Interviewer: A tryptophan stands out at this site, one of a pair lying near a strand of the target, a calcium/calmodulin dependent protein kinase II from Hyphomicrobiales, or possibly one domain of it. The target reads: MVANYAPDAVLLPTLSKKVRYTQKEREDYFRGFLKKKPVGHIDSRTIRTGCNEALDTGTYTFTFGDGSKAAARYTFTYGWNGKNWVITSHHSSAMPQ
The starting minibinder, 92 residues long, reads: QDYVRFIFRYRDPEGARSTIEMLIPAKPGDDAAAVRRRIAESPSYRLLKAVLREDLRGSRARVNIEIEGSLSSSDKESLRRFFRELIERARQ

The predicted pose of the binder on its target:
Amino acid sequence: MVANYAPDAVLLPTLSKKVRYTQKEREDYFRGFLKKKPVGHIDSRTIRTGCNEALDTGTYTFTFGDGSKAAARYTFTYGWNGKNWVITSHHSSAMPQ
Amino acid sequence: QDYVRFIFRYRDPEGARSTIEMLIPAKPGDDAAAVRRRIAESPSYRLLKAVLREDLRGSRARVNIEIEGSLSSSDKESLRRFFRELIERARQ
């Protein structure tokens, strides 16, 4: 599912101590991530929806331009803003060994 | 508050296992028509439609539909038919 981040969405990216609270901080993170030319594949997914909130949790694997791969667990949360579903948080953590 | 819980389970064309759970408010005495009306007006239904369309386009994957709640068997079957139609549209 493709959705925009809310203006105050919280991003907890893999292997970074810094939580991204602002649009600029999130854009800075993704700019660096995209330089690695990631291609993502969802491996498993559970979506739960309530009235105005939803979550999408599961596992995904990224294959990067240098041929390396990273498997991770993810959770996205969503809110309904009256017109669109927007991401309110995104947590990604490395798959344990 | 009472809810009817809809659970959709399937695999997308790339084999990823997907589960979607949708809760719709319900009252004692609600029939299928009342629940369908609430579904049609819900943001959750919009999300469900978008996800199914993305996942099922061109797919023959079976979608298991489970309905939990205090509806009669005939009301549950009516809602299953409603969702089966949605799923078939999503494949196209």
How do the two fit together?

Designer: Every structure and outcome here is a model prediction, and experiments might tell a different story. The binder's second strand pairs, backbone to backbone, with the target's Arg45, Ile47 and Thr49. The binder's second helix lies alongside and reaches the target's two tryptophans, Trp80 and Trp85. Each trial is compared with the parent sequence, meaning the best design so far.

Interviewer: The first trial changes the binder by M22F/P25A/P43E/R46E. Which way does affinity move?

Designer: Downward, in the prediction, so the parent sequence stays. In the helix, Pro43 rests against both target tryptophans and makes a backbone hydrogen bond to Trp85, whereas Glu43 keeps only the Trp80 contact. The binder's Arg46 lies against Trp80 and hydrogen-bonds to the backbone of the target's Lys83, and Glu46 does neither. The strand swaps at 22 and 25 change little at the interface. Carboxylates probably suit this aromatic patch poorly, though no single swap can be blamed.

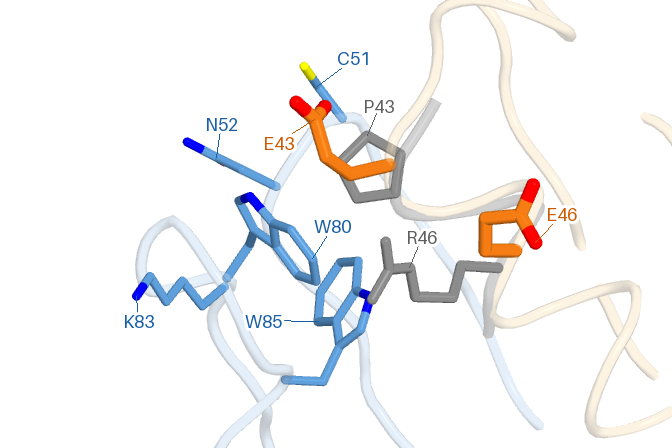
P43E and R46E near the target's Trp80, Lys83 and Trp85, with old side chains in gray, new ones in orange and target residues in blue. Here and below, any dashes link polar atoms that lie close in one sampled model; only those that persist from model to model count as bonds in the text.

Interviewer: How would you categorise T19I, in the binder's pairing strand?

Designer: As affinity-enhancing, by prediction, and it enters the parent sequence. Like threonine, Ile19 pairs with the backbone of the target's Arg45 and Ile47 and leans on Thr46. Isoleucine keeps the branched shape that strands favor while replacing a hydroxyl with hydrocarbon, which may make a better surface against Thr46. Elsewhere, the binder's Glu21 gains a backbone hydrogen bond to the target's Thr49, while its Arg5 comes near the like-charged target Arg48.

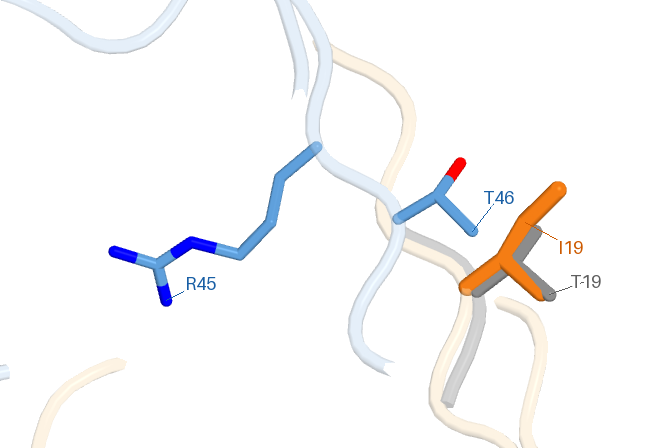
T19I beside the target's Arg45 and Thr46.

Interviewer: Would P43V be worth keeping for binding?

Designer: No, predicted binding declines with it. Valine at this helix position still touches the target's Trp80 and Trp85 and keeps the backbone hydrogen bond, so the local contacts don't explain the decline. Farther off, the bond that Glu21 has just gained disappears, as does the close approach of the two arginines. Proline's rigid ring may set the start of the helix in a way that valine cannot.

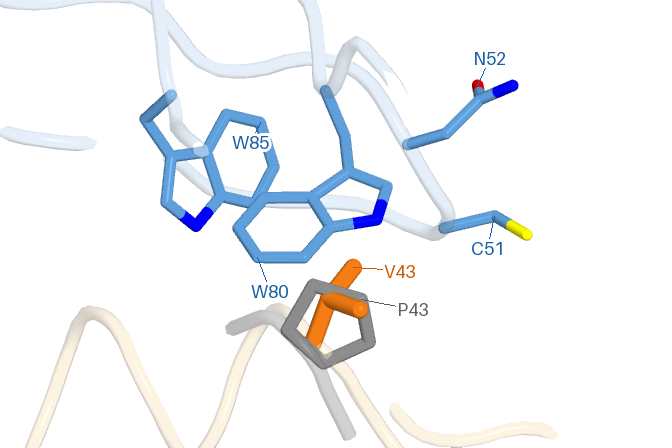
P43V with the target's Cys51, Asn52, Trp80 and Trp85.

Interviewer: Does Y45L, in the same binder helix, weaken the interaction?

Designer: No, the modelled interaction tightens, and Leu45 joins Ile19 in the parent sequence. Neither tyrosine nor leucine makes lasting contact with the target here, so the interface offers no explanation. Leucine is a good helix former and might steady the binder itself, but that is an inference.

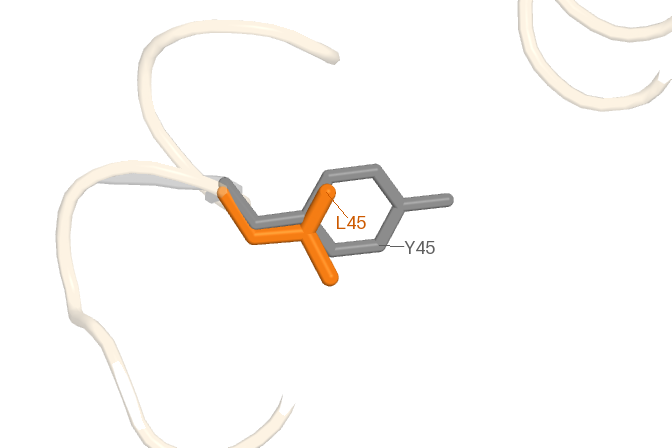
Y45L, with no target residue close enough to be drawn.

Interviewer: Does the D55N variant lose affinity?

Designer: Yes, the predicted loss is large, and the model can no longer place the binder with confidence. Asp55, farther along the binder's helix, forms a salt bridge with the target's Arg45 in the starting design, although it only grazes that arginine in the current parent sequence. Asparagine is about the same size but neutral, which suggests that the negative charge matters even without close contact. Asp55 stays.

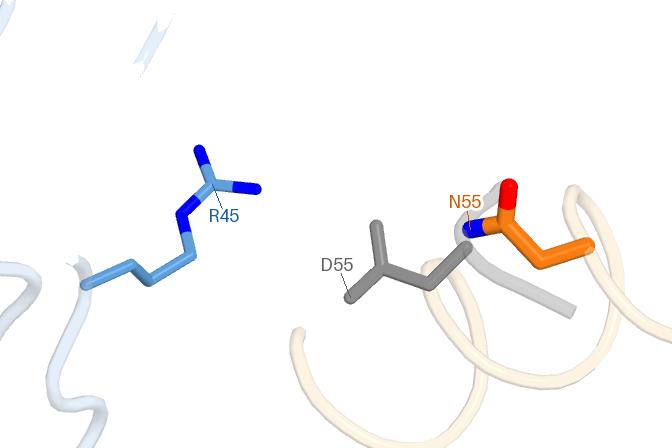
D55N near the target's Arg45, with the variant laid onto the earlier design's pose.

Interviewer: Where does affinity go with S18W/P25L/V51L/E54W?

Designer: Sharply down, by prediction, with no reliable bound arrangement. In the parent sequence's strand, Ser18 brushes the target's Arg45 and Pro25 touches Cys51. In its helix, Val51 sits against the target's Ile47, and Glu54 just reaches Met1 and Arg45. All the replacements are bulkier, so crowding is plausible, as is the loss of an acid near Arg45. The trial cannot separate those effects.

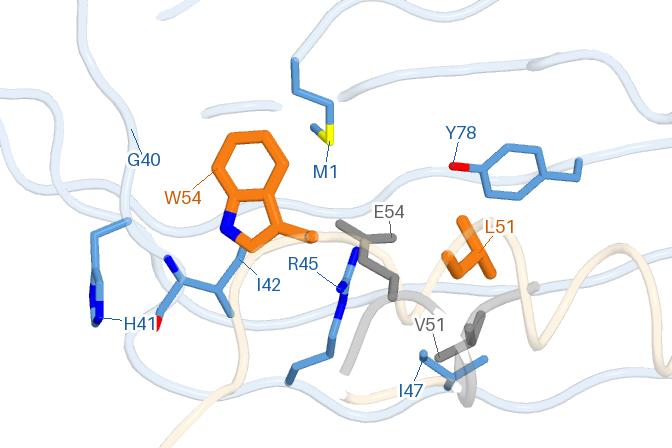
V51L and E54W among target residues including Met1, Arg45 and Ile47.

Interviewer: Classify S18Y on its own: enhancing, reducing or neutral?

Designer: Affinity-reducing, the model says. Where the binder's serine hardly meets the target, tyrosine lies against Ile42 and Arg45, and the binder's Leu47 picks up contact with the target's Met1. So the design gains contacts yet fares worse. The ring may intrude on space that the target's Arg45 needs, but the contacts themselves don't show a cause.

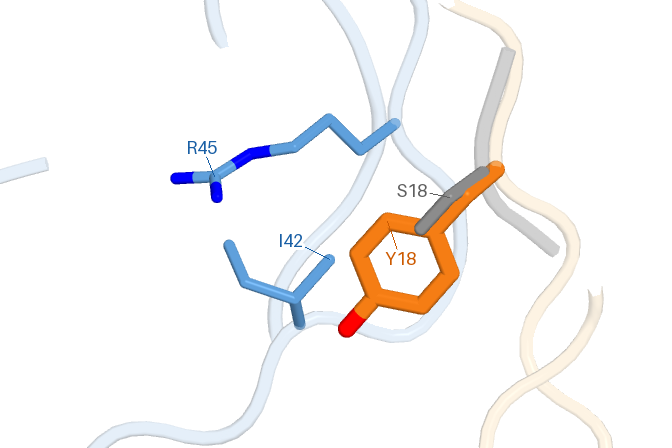
S18Y beside the target's Ile42 and Arg45.

Interviewer: Is E21D/S42T/R46Q/L47V worth adopting?

Designer: No, computed binding falls steeply, and the binder's placement becomes uncertain. In the parent sequence, Glu21 on the strand forms a salt bridge with the target's Arg48, and Ser42 in a loop has no regular target contact. On the helix, Arg46 and Leu47 cover the target's Trp80 and Trp85 respectively. Aspartate, glutamine and valine are each shorter than what they replace, so they may fail to reach those partners. These conservative-looking swaps arrive together, and their separate effects are unknown.

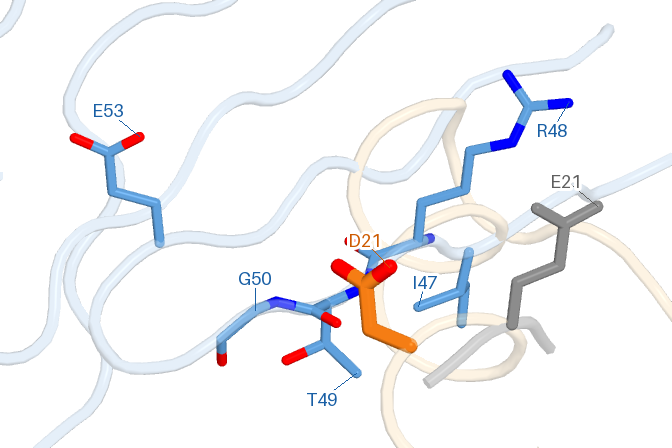
E21D near the target's Ile47, Arg48 and Thr49, with the variant laid onto the earlier design's pose.

Interviewer: Does I19E loosen the binder's hold on the target?

Designer: Yes, it is predicted to weaken the interaction. Glu19 keeps the backbone pairing with the target's Arg45 and Ile47 but loses the side-chain contact with Thr46. An acid might seem attractive with target arginines nearby, yet no salt bridge appears. Isoleucine ahead of both threonine and glutamate suggests that this strand position prefers a branched, nonpolar side chain.

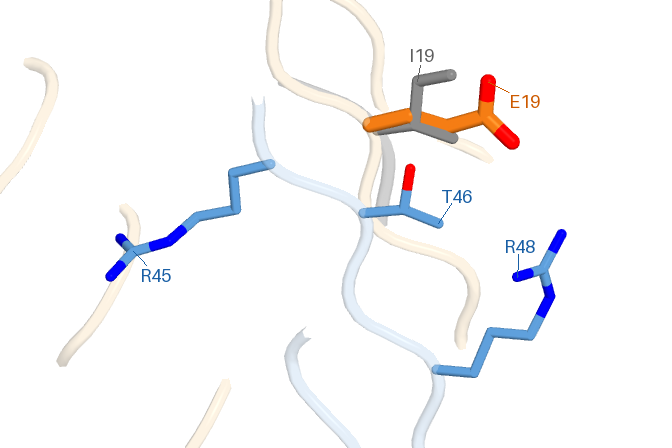
I19E with the target's Arg45, Thr46 and Arg48.

Interviewer: Is any affinity lost with E21Q?

Designer: Yes, affinity is lost in the model. The binder's Gln21 still pairs with the backbone of the target's Ile47 and Thr49, and still lies along Arg48, but the salt bridge is gone. Because glutamine is so close to glutamate in shape, this is fairly clean evidence that the charge opposite Arg48 contributes.

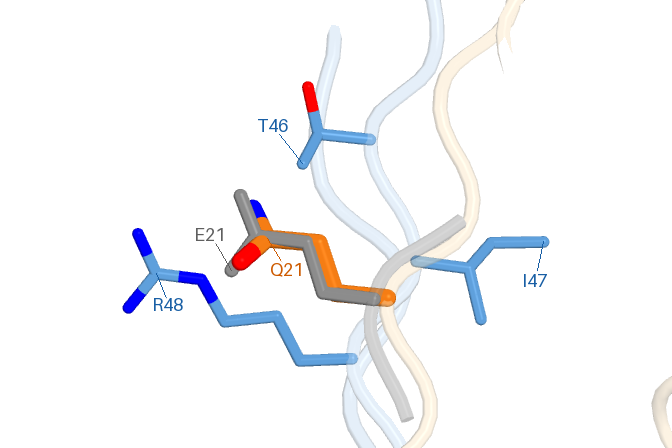
E21Q with the target's Thr46, Ile47 and Arg48.

Interviewer: In which direction does E14F take affinity?

Designer: Downward, as computed. Glu14, in the loop before the binder's pairing strand, both touches the target's His41 and hydrogen-bonds to it. Phenylalanine keeps the touch without the bond. That loss may contribute, or a rigid, nonpolar ring may simply sit poorly in this loop.

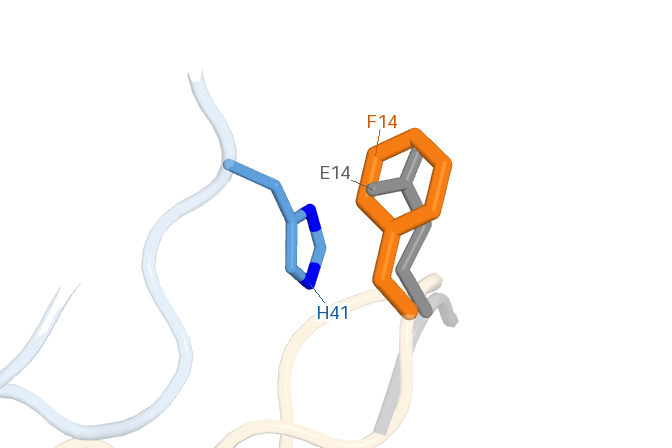
E14F beside the target's His41.

Interviewer: What category does S42H fall into?

Designer: Strongly affinity-reducing, according to the prediction. The binder's Ser42 sits in the loop just before the helix and has no steady hold on the target. Histidine reaches the target's Cys51, but the binder's Ser44 loses its hydrogen bond to the backbone of the target's Gly50. The larger side chain probably displaces the start of the helix, trading a well-placed bond for a less useful contact.

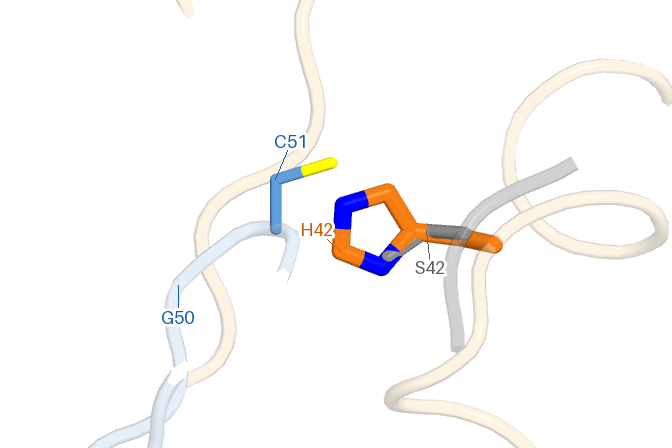
S42H near the target's Gly50 and Cys51.

Interviewer: Would you keep E14I/S18A/I20F/L47I?

Designer: No, predicted binding declines greatly. The binder's Ile14 touches the target's His41 without a hydrogen bond, and Ala18 skims Arg45 much as serine does. Phe20, on the strand, keeps the contact with the target's Ile47 and adds Thr49. The binder's Ile47, on the helix, still meets Trp85. These modest changes don't account for so large a decline. Altered shapes between strand and helix could be responsible, but no swap is isolated.

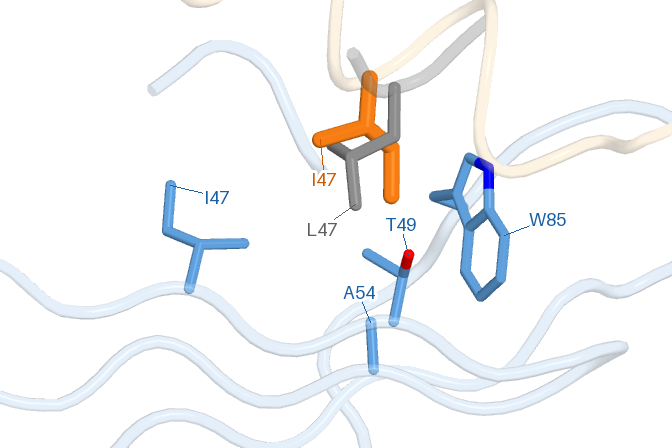
L47I with the target's Ile47, Thr49, Ala54 and Trp85.

Interviewer: Does E14A/A16I/I20L/L47I weaken the interaction?

Designer: Yes, severely in the model, which finds no dependable way to seat the binder. The swaps alter the binder's Glu14 at the target's His41, Ala16 at Asp43, Ile20 at Ile47, and Leu47 at Trp85. Isoleucine at 16 puts nonpolar bulk next to an acid, while the changes at 20 and 47 move side-chain branches. This trial and the previous one share L47I, which makes it a suspect, though both also change positions 14 and 20.

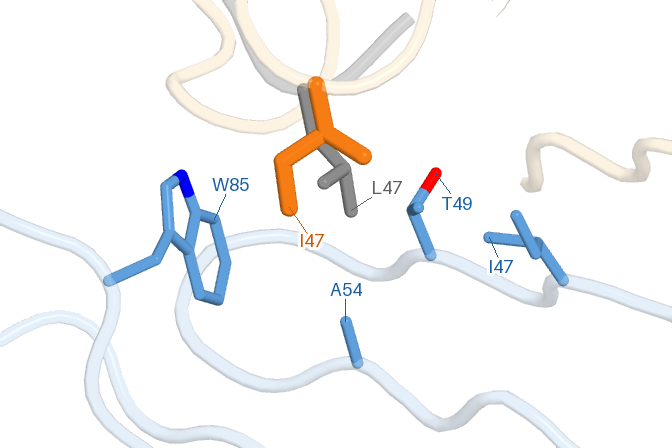
L47I in this variant, shown with the target's Ile47, Thr49, Ala54 and Trp85.

Interviewer: Does the A16H/I20Y/E21W/P43L variant give up affinity?

Designer: Yes, a great deal by prediction, and the bound arrangement is again in doubt. Larger rings replace the binder's Ala16 and Ile20, which face the target's Asp43 and Ile47. Trp21 cannot form the salt bridge with the target's Arg48, and Leu43 removes the proline from the tryptophan pair. Those last positions have each suffered from single swaps, so the result is consistent, but the blame cannot be apportioned.

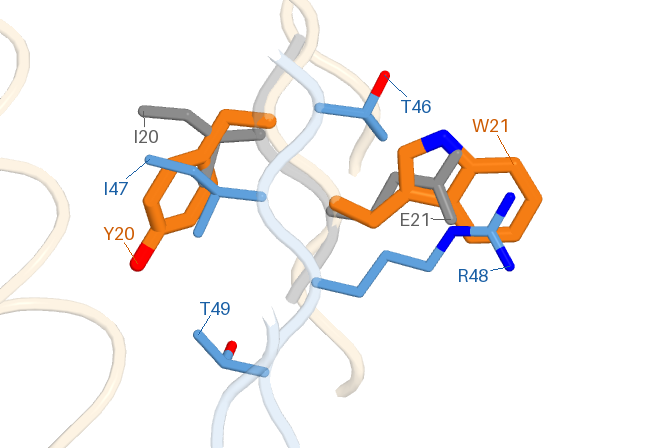
E21W and I20Y along the target's Thr46, Ile47, Arg48 and Thr49.

Interviewer: Which way does affinity move with E14R/A16G/K49L/E68T?

Designer: Upward, in the prediction, and this becomes the parent sequence. Arg14 touches the target's His41 without glutamate's hydrogen bond, so that bond is evidently dispensable in this combination. Gly16 gives up alanine's contact with the target's Asp43 and only skirts the target there. The binder's Arg17 gains backbone pairing with Asp43, and its Leu47 and Val51 both reach the target's Met1. Positions 49, in the helix, and 68, in the third strand, have no stable target contact before or after. Glycine's flexibility may let the strand pairing extend, but the credit belongs to the set.

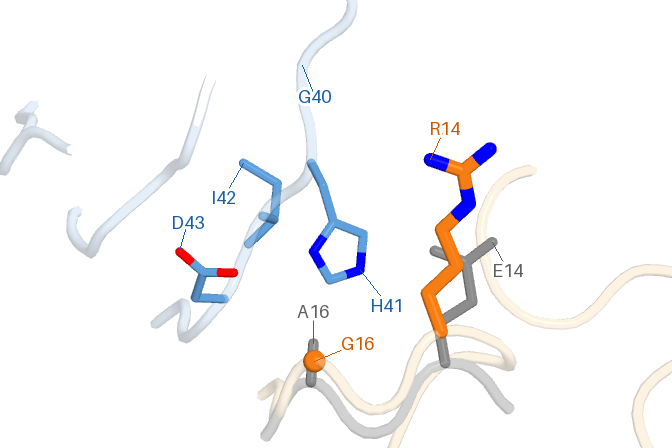
E14R and A16G beside the target's Gly40, His41, Ile42 and Asp43.

Interviewer: Which design is best overall?

Designer: That one, which carries E14R/A16G/T19I/Y45L/K49L/E68T. It is predicted to bind far better than the start, with a confidently modelled interface. It reads: QDYVRFIFRYRDPRGGRSIIEMLIPAKPGDDAAAVRRRIAESPSLRLLLAVLREDLRGSRARVNIEITGSLSSSDKESLRRFFRELIERARQ

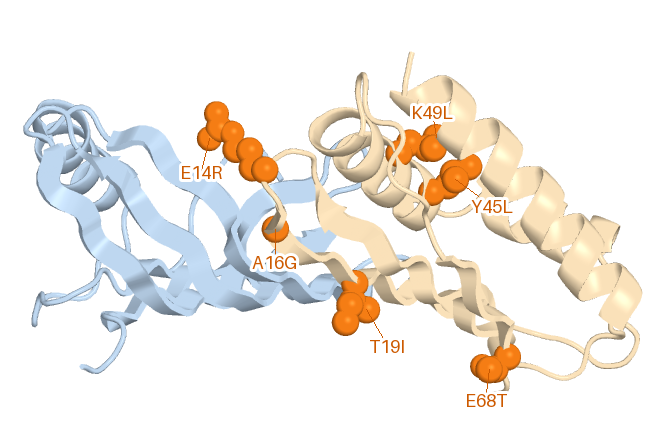
The whole final complex, with the target in pale blue, the binder in pale orange and the side chains that differ from the start as orange spheres.

Interviewer: So what does this target want from a binder?

Designer: The predictions favor a strand that pairs with the target's backbone from Asp43 to Thr49, using binder residues 17, 19, 21 and 23. Along it, they favor a branched, nonpolar Ile19 against the target's Thr46 and a negatively charged Glu21 opposite Arg48. On the helix, they favor Pro43 against the target's tryptophans, a small Ser42 that leaves Ser44 bonded to the target's Gly50, and an acidic Asp55 facing Arg45.

The best design also keeps Arg46 on the target's Trp80, Leu47 on Trp85, and Ile20 and Val51 on Ile47, and it places Arg14 and Gly16 near His41 and Asp43. The evidence for those comes from combined swaps. The predictions argue against neutralising the acids at binder positions 21 and 55, replacing Pro43, putting glutamate at 19 or phenylalanine at 14, and adding bulky rings at 18 or 42, even when those rings make new contacts.